Student: A lysine on a helix of the target, the actin-binding protein human profilin-1, faces two glutamates of the starting antibody Fv.

The target sequence is: AGWNAYIDNLMADGTCQDAAIVGYKDSPSVWAAVPGKTFVNITPAEVGVLVGKDRSSFYVNGLTLGGQKCSVIRDSLLQDGEFSMDLRTKSTGGAPTFNVTVTKTDKTLVLLMGKEGVHGGLINKKCYEMASHLRRSQY

The starting design is: VH: QVQLVQSGAEVKKPGASVKVSCKASGYTFTYHSINWVRQAPGQGLEWMGEIELDRPLTYYDEKFQGRVTMTRDTSISTAYMELSRLRSDDTAVYYCARPPGFFFSGLAYWGQGTTVTVSS VL: DIQMTQSPSFLSASVGDRVTITCRASQSVYKLLAWYQQKPEKAPKRLIYKASSLQSGVPSRFSGSGSGTEFTLTISSLQPEDFATYYCQQTYSYPQTFGQGTKLEIK

Tutor: That is Lys125. Numbering runs sequentially along each chain; antibody residues carry VH or VL, and unlabelled ones are profilin's. All structures and binding effects here are predicted, not measured. Each candidate is built on and compared with the template, the best design so far.

Student: VH Arg55 salt-bridges Glu82, hydrogen-bonds to Asn124 and lies against Tyr128, while VL Tyr92 covers Thr15 and Leu122. Would VH R55W/VL Y92H bind less well than the template?

Tutor: Yes, far less well, by prediction. No reliable pose emerges. Losing the charge pair and shrinking the aromatic contact could both contribute.

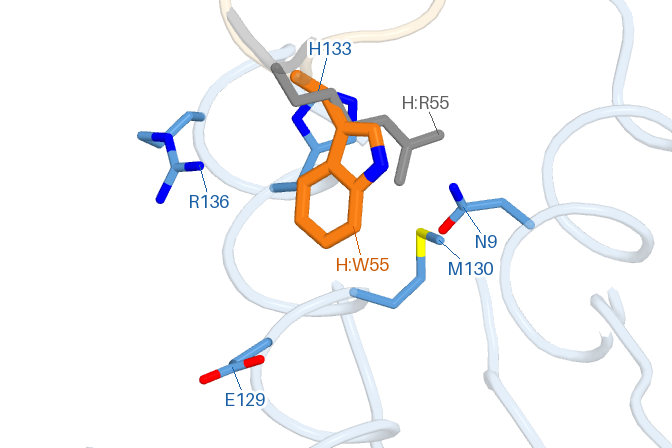
VH R55W is overlaid on the new pose near profilin's Glu129, His133 and Arg136, with the old side chain gray, the new orange and target residues blue. The close-ups each come from a single predicted structure, whose polar contacts are dashed; the description keeps to bonds found in a majority of the models.

Student: VH Ser33 has no steady contact, VH Asp54 hydrogen-bonds to Tyr128, and VH Phe104 rests on Leu122, Lys125 and Lys126. Does VH S33D/D54L/F104L bind less or more avidly?

Tutor: About equally avidly, in the model. VH Asp33 pairs with Lys125 but sits near the like-charged Glu129. VH Leu54 only grazes Tyr128, and VH Leu104 keeps Leu122 and Lys125, adding a backbone hydrogen bond to Glu129. Gains and losses may cancel.

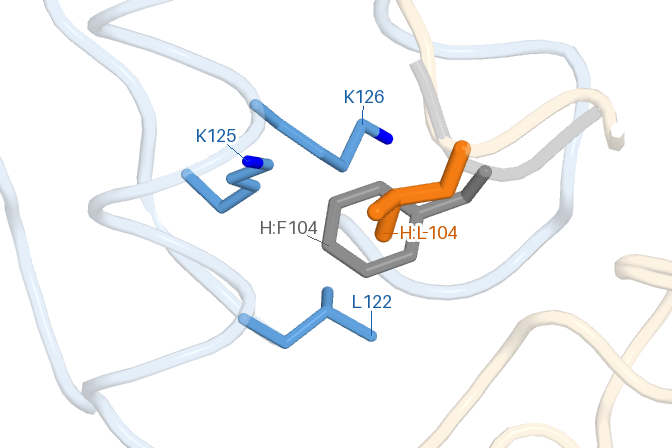
VH F104L is shown with profilin's Leu122, Lys125 and Lys126.

Student: VH Glu52 salt-bridges Lys125, and VL Leu32 touches Asp13 and Thr15. Is VH E52L/VL L32H likely to make the antibody stickier?

Tutor: No, it is predicted to be far less sticky, and its placement is uncertain. Leucine cannot pair with the lysine's charge, though the histidine may also hurt.

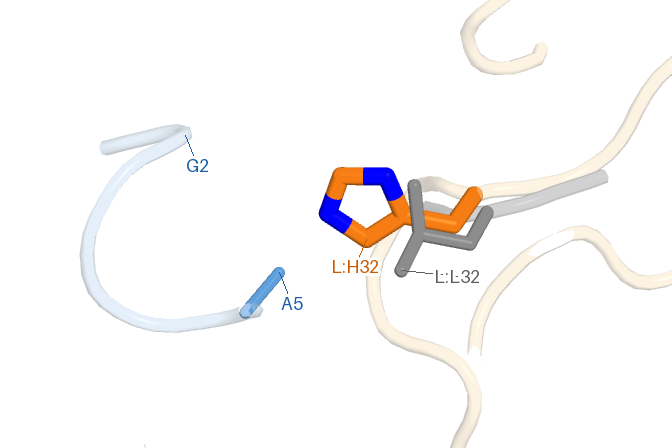
VL L32H is overlaid on the new pose near profilin's Gly2 and Ala5.

Student: VH Tyr31 leans on Arg136. VH Phe103, next to VH Phe104, nestles among Leu10, Lys126, Glu129 and Met130. Does VH Y31W/F103G/F104P do anything to binding?

Tutor: Yes, it greatly weakens predicted binding, leaving no trustworthy pose. Glycine and proline remove two large hydrophobic rings and may distort CDR-H3.

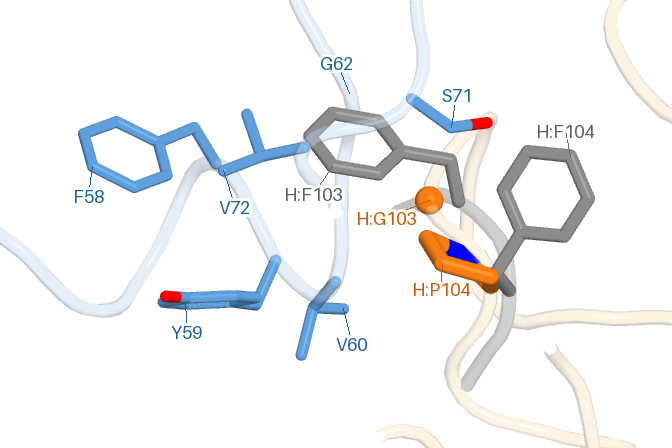
VH F103G/F104P is overlaid on the new pose near profilin's Phe58, Tyr59 and Val60.

Student: VH Y31K/VL L32R/VL S93Q alters the contacts with Arg136, Asp13 and Thr15, plus a serine grazing His119. Would it bind less well?

Tutor: No, it is expected to bind about as well. VH Lys31 makes a backbone hydrogen bond to Arg136, and VL Arg32 salt-bridges Asp13. That arginine's closeness to Lys126, and lost packing by VH Phe104, may offset this.

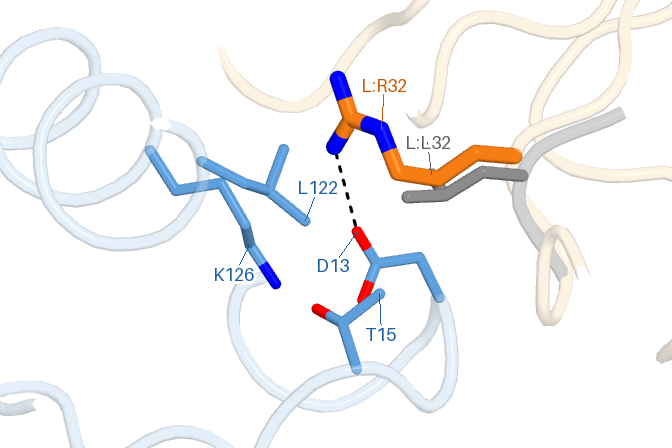
VL L32R is shown with profilin's Asp13, Thr15, Leu122 and Lys126.

Student: VL Tyr30 lies over Gly14, Thr15 and Val118. With VH Tyr31 and the nestled VH Phe103 also replaced, does VH Y31Q/VH F103E/VL Y30L bind less or more avidly?

Tutor: Far less avidly, the prediction says, without dependable contacts. A plausible cause is putting a negative charge into a partly hydrophobic patch beside Glu129.

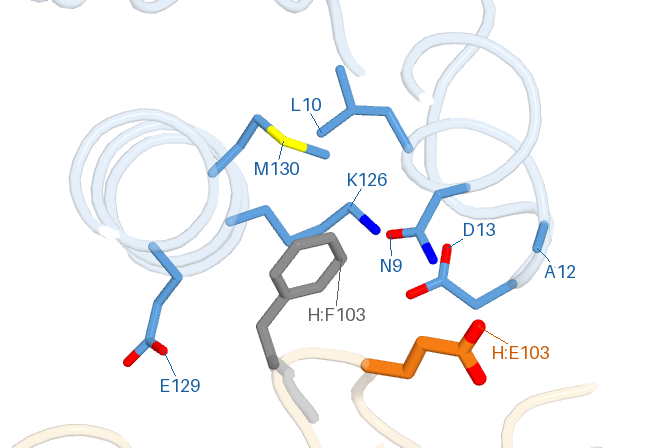
VH F103E is shown with profilin's Leu10, Lys126, Glu129 and Met130.

Student: VL Lys31 touches Asp13, their backbones hydrogen-bonded, and VH Asp54 bonds to Tyr128. Is VH D54M/VL K31N likely to be stickier?

Tutor: No, it is computed to be less sticky. VH Met54 merely brushes Gly81 and Tyr128, while VL Asn31 still touches Asp13. Both hydrogen bonds vanish; since an earlier candidate tolerates losing the one to Tyr128, I suspect the Asp13 bond.

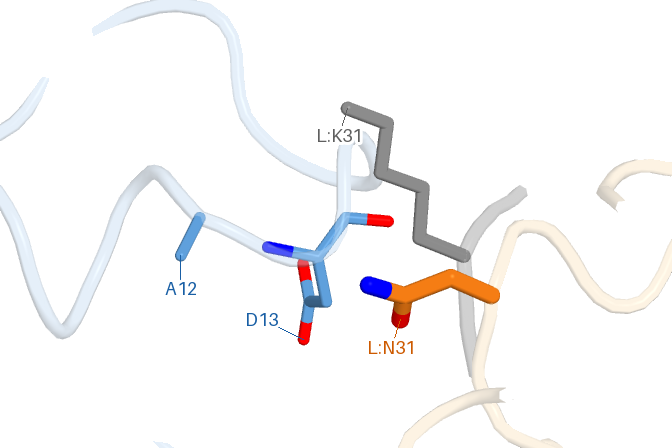
VL K31N is shown with profilin's Ala12 and Asp13.

Student: VH Glu50 salt-bridges Lys125. Does VH Y31E/VH E50W/VL Y30T, which also replaces the tyrosines on Arg136 and Val118, affect binding at all?

Tutor: Yes, modelled binding is much weaker, with no clear pose. A bulky, neutral ring replacing one of the lysine's partners is a likely cause, though not an isolated one.

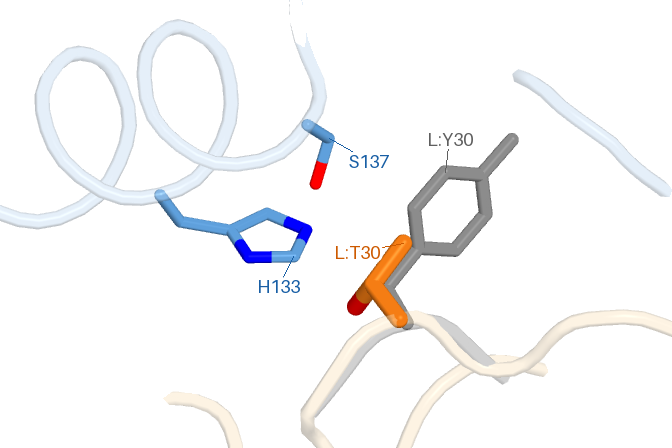
VL Y30T is overlaid on the new pose near profilin's His133 and Ser137.

Student: VH R55M/F103E replaces the arginine paired with Glu82 and the ring against Leu10 and Met130. Would it bind less well?

Tutor: Yes, far less well in the prediction, which cannot place it securely. Either the missing salt bridge or the missing hydrophobic packing could be responsible.

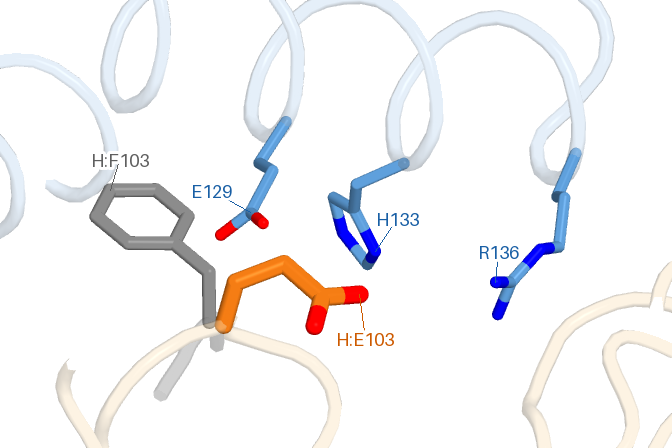
VH F103E is overlaid on the new pose near profilin's Glu129, His133 and Arg136.

Student: VH Y31D/D54L changes the tyrosine on Arg136 and the aspartate bonded to Tyr128. Does it bind less or more avidly?

Tutor: More avidly, by prediction, so it becomes the template. VH Asp31 stays against Arg136 and adds a backbone hydrogen bond, while VH Leu54 skims Gly81 and Tyr128. An acid may suit the nearby arginine, but neither replacement can take sole credit.

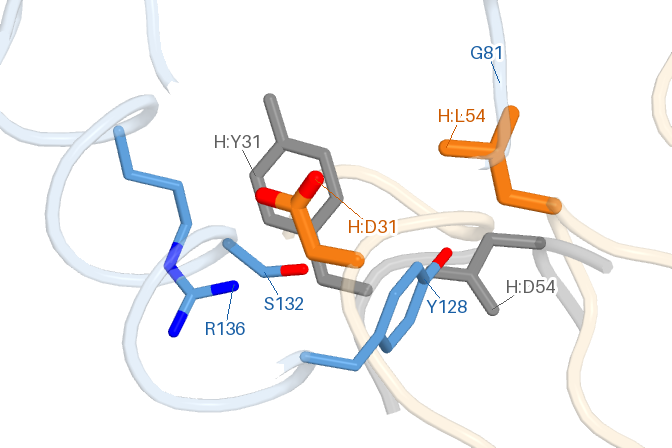
VH Y31D/D54L is shown with profilin's Gly81, Tyr128, Ser132 and Arg136.

Student: Is VH D31W/VL K31L, replacing that new aspartate and the lysine on Asp13, likely to be stickier?

Tutor: Yes, slightly stickier in the model, and both replacements enter the template. VH Trp31 lies against Arg136 without the hydrogen bond, perhaps compensating with its broad ring. VL Leu31 keeps the backbone bond to Asp13, which needs no charged side chain.

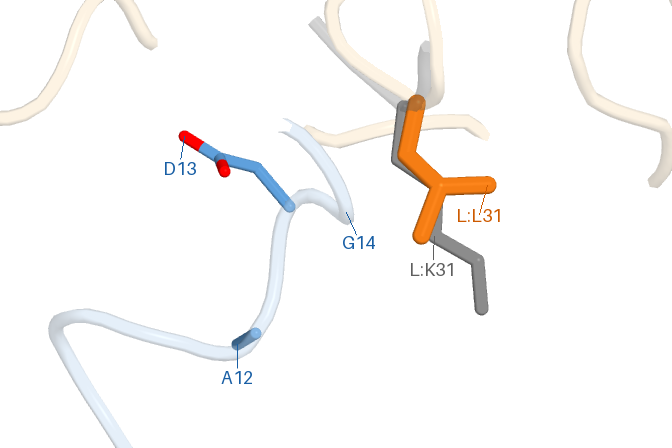
VL K31L is shown with profilin's Ala12, Asp13 and Gly14.

Student: VH Phe102 touches His133, VH Ala108 has no steady contact, and VL Leu31 holds Asp13. Does VH F102L/VH A108D/VL L31K do anything?

Tutor: Not really, it is predicted to be neutral, so the template stays. VH Leu102 shifts to Glu129, VH Asp108 finds no partner, and VL Lys31 keeps the backbone bond, so little seems to change.

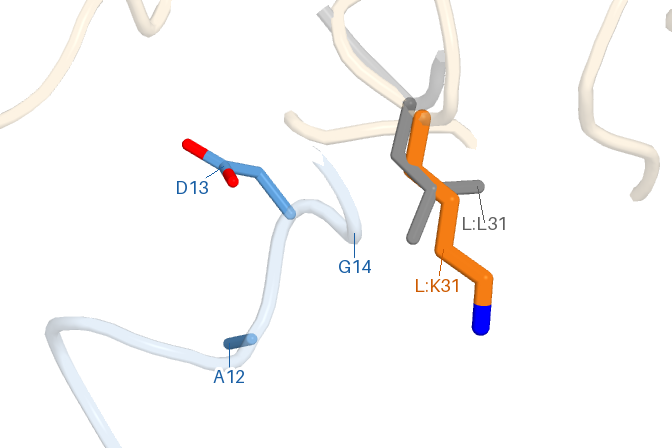
VL L31K is shown with profilin's Ala12, Asp13 and Gly14.

Student: Would VH S33D/F102L, replacing the unengaged serine and the ring on His133, bind less well?

Tutor: No, about as well, as modelled. VH Leu102 touches Glu129 and His133, and VH Asp33 pairs with Lys125. Repulsion from Glu129 and loss of the bridge between VH Arg55 and Glu82 may cancel that gain.

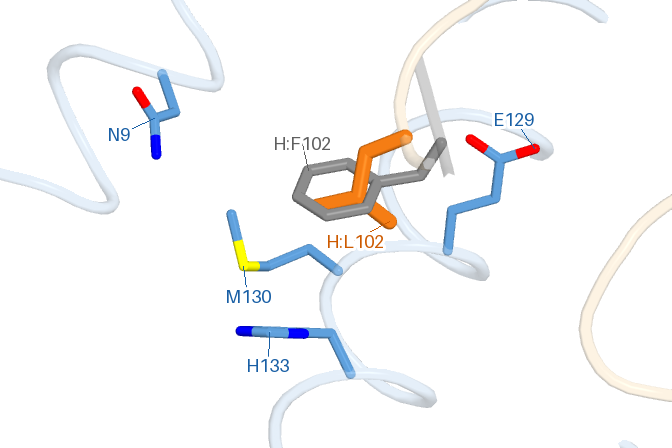
VH F102L is shown with profilin's Asn9, Glu129, Met130 and His133.

Student: VH E50Y/VL Y30S/VL S93N changes a Lys125 partner, the ring over Val118 and the serine near His119. Is binding less or more avid?

Tutor: Predicted binding is far less avid, and the pose is unresolved. Losing a salt bridge together with a broad aromatic contact could explain it.

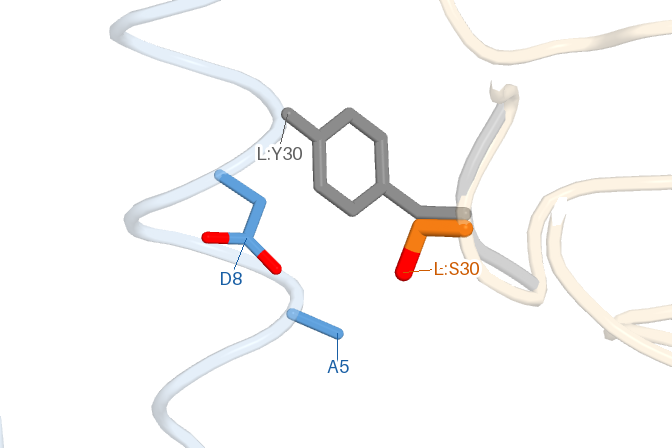
VL Y30S is overlaid on the new pose near profilin's Ala5 and Asp8.

Student: Is VH E50Y/VL Y92I, replacing the same glutamate and the tyrosine on Thr15 and Leu122, likely to be stickier?

Tutor: No, it is expected to be far less sticky, with no credible pose. Every candidate lacking VH Glu50 fares badly, suggesting its charge matters, but each also loses a VL tyrosine.

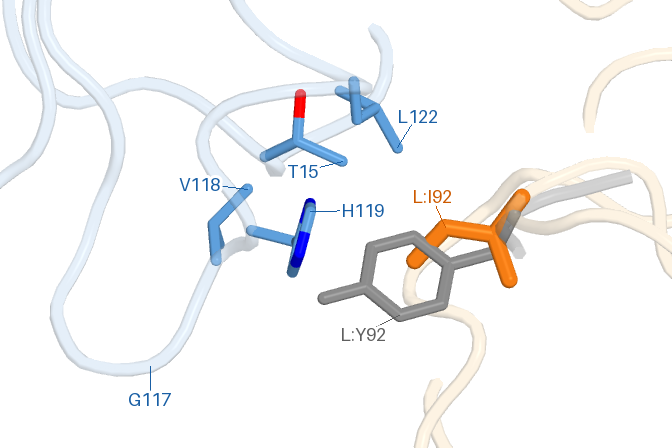
VL Y92I is shown with profilin's Thr15, Val118, His119 and Leu122.

Student: VH Tyr59 only brushes Lys125. Does VH Y59D/VL Y92W, again changing the ring on Thr15 and Leu122, affect binding?

Tutor: Yes, computed binding weakens sharply, and there are no reliable contacts to explain why. Tryptophan may be too large, or VH Tyr59 may support its neighbours.

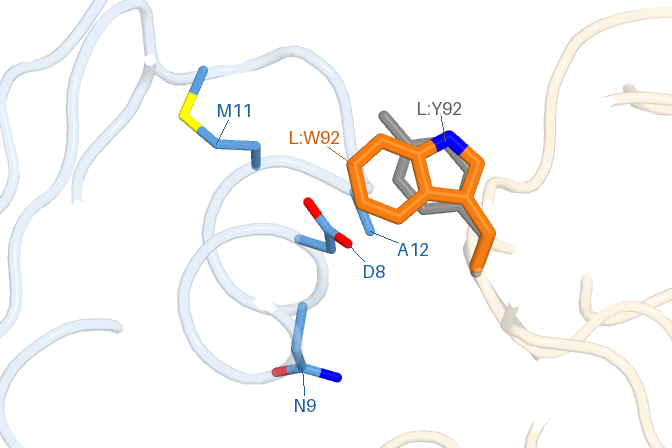
VL Y92W is overlaid on the new pose near profilin's Asp8, Asn9, Met11 and Ala12.

Student: VH Leu54 skims Tyr128, VH Phe102 touches His133, and VH Phe104 covers Leu122, Lys125 and Lys126. Would VH L54E/F102L/F104L bind less well?

Tutor: No, slightly better by prediction, making it the template. VH Glu54 salt-bridges Arg136, and both leucines keep the rings' partners. The new bridge may help, although VH Arg55 loses its own to Glu82.

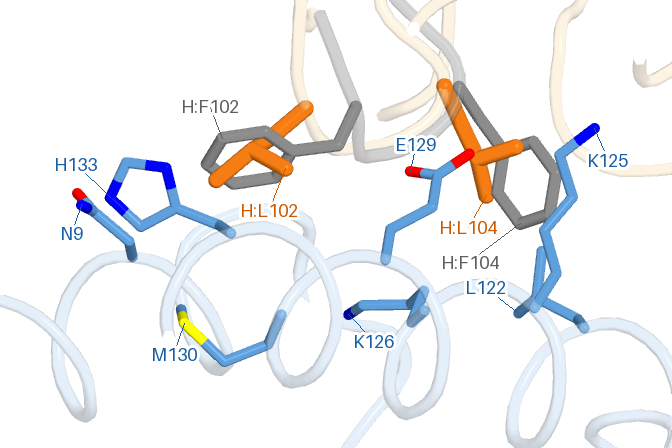
VH F102L/F104L is shown with profilin's Leu122, Lys125, Lys126, Glu129 and His133.

Student: VH Ser33, VH Leu57 and VL Gln96 all lack steady contacts. Does VH S33D/VH L57K/VL Q96R bind less or more avidly?

Tutor: More avidly, in the model, and all three are kept. VH Asp33 pairs with Lys125, VH Lys57 grazes Asn124, and VL Arg96 grazes Lys125. VH Arg55 regains Glu82, while VL Tyr94 loses its hydrogen bond to Lys125. The salt bridges probably help, but earlier candidates with VH S33D are neutral, so credit belongs to the combination.

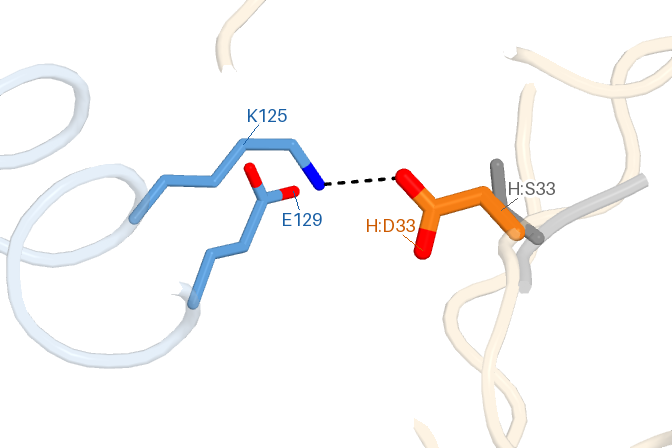
VH S33D is shown with profilin's Lys125 and Glu129.

Student: Which design is best overall?

Tutor: That one, predicted to bind far better than the start. It carries VH Y31W/S33D/D54E/L57K/F102L/F104L and VL K31L/Q96R.

Its sequence is: VH: QVQLVQSGAEVKKPGASVKVSCKASGYTFTWHDINWVRQAPGQGLEWMGEIELERPKTYYDEKFQGRVTMTRDTSISTAYMELSRLRSDDTAVYYCARPPGLFLSGLAYWGQGTTVTVSS VL: DIQMTQSPSFLSASVGDRVTITCRASQSVYLLLAWYQQKPEKAPKRLIYKASSLQSGVPSRFSGSGSGTEFTLTISSLQPEDFATYYCQQTYSYPRTFGQGTKLEIK

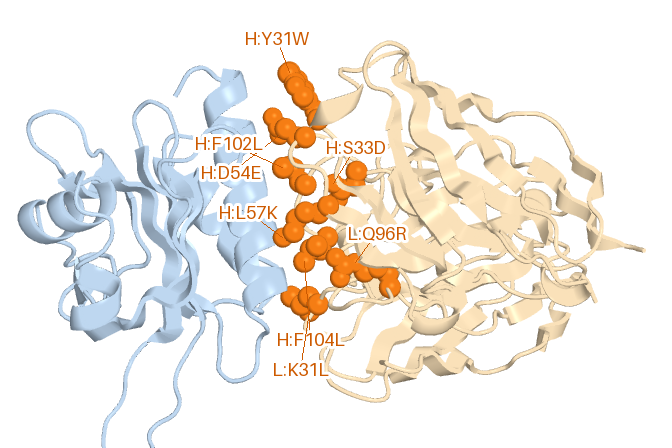
The final complex shows profilin in pale blue and the antibody in pale orange, with side chains differing from the start as orange spheres.

Student: So what does this target want from a binder?

Tutor: The predictions favor acids around Lys125, at VH 50 and 52, joined in the best design by VH 33. They favor phenylalanine at VH 103 against Leu10 and Met130, arginine at VH 55 reaching Glu82 and Asn124, and tyrosines at VL 30 and 92 around Thr15. Arg136 accommodates tryptophan at VH 31 and glutamate at VH 54. Leucine suffices at VH 102 and 104, while leucine or lysine at VL 31 preserves the backbone bond to Asp13.

They disfavor swapping the lysine's glutamate partners for hydrophobic or aromatic residues, putting an acid or glycine at VH 103, and replacing VH Arg55 or those two VL tyrosines. Because every candidate combines replacements, each of these preferences remains an inference.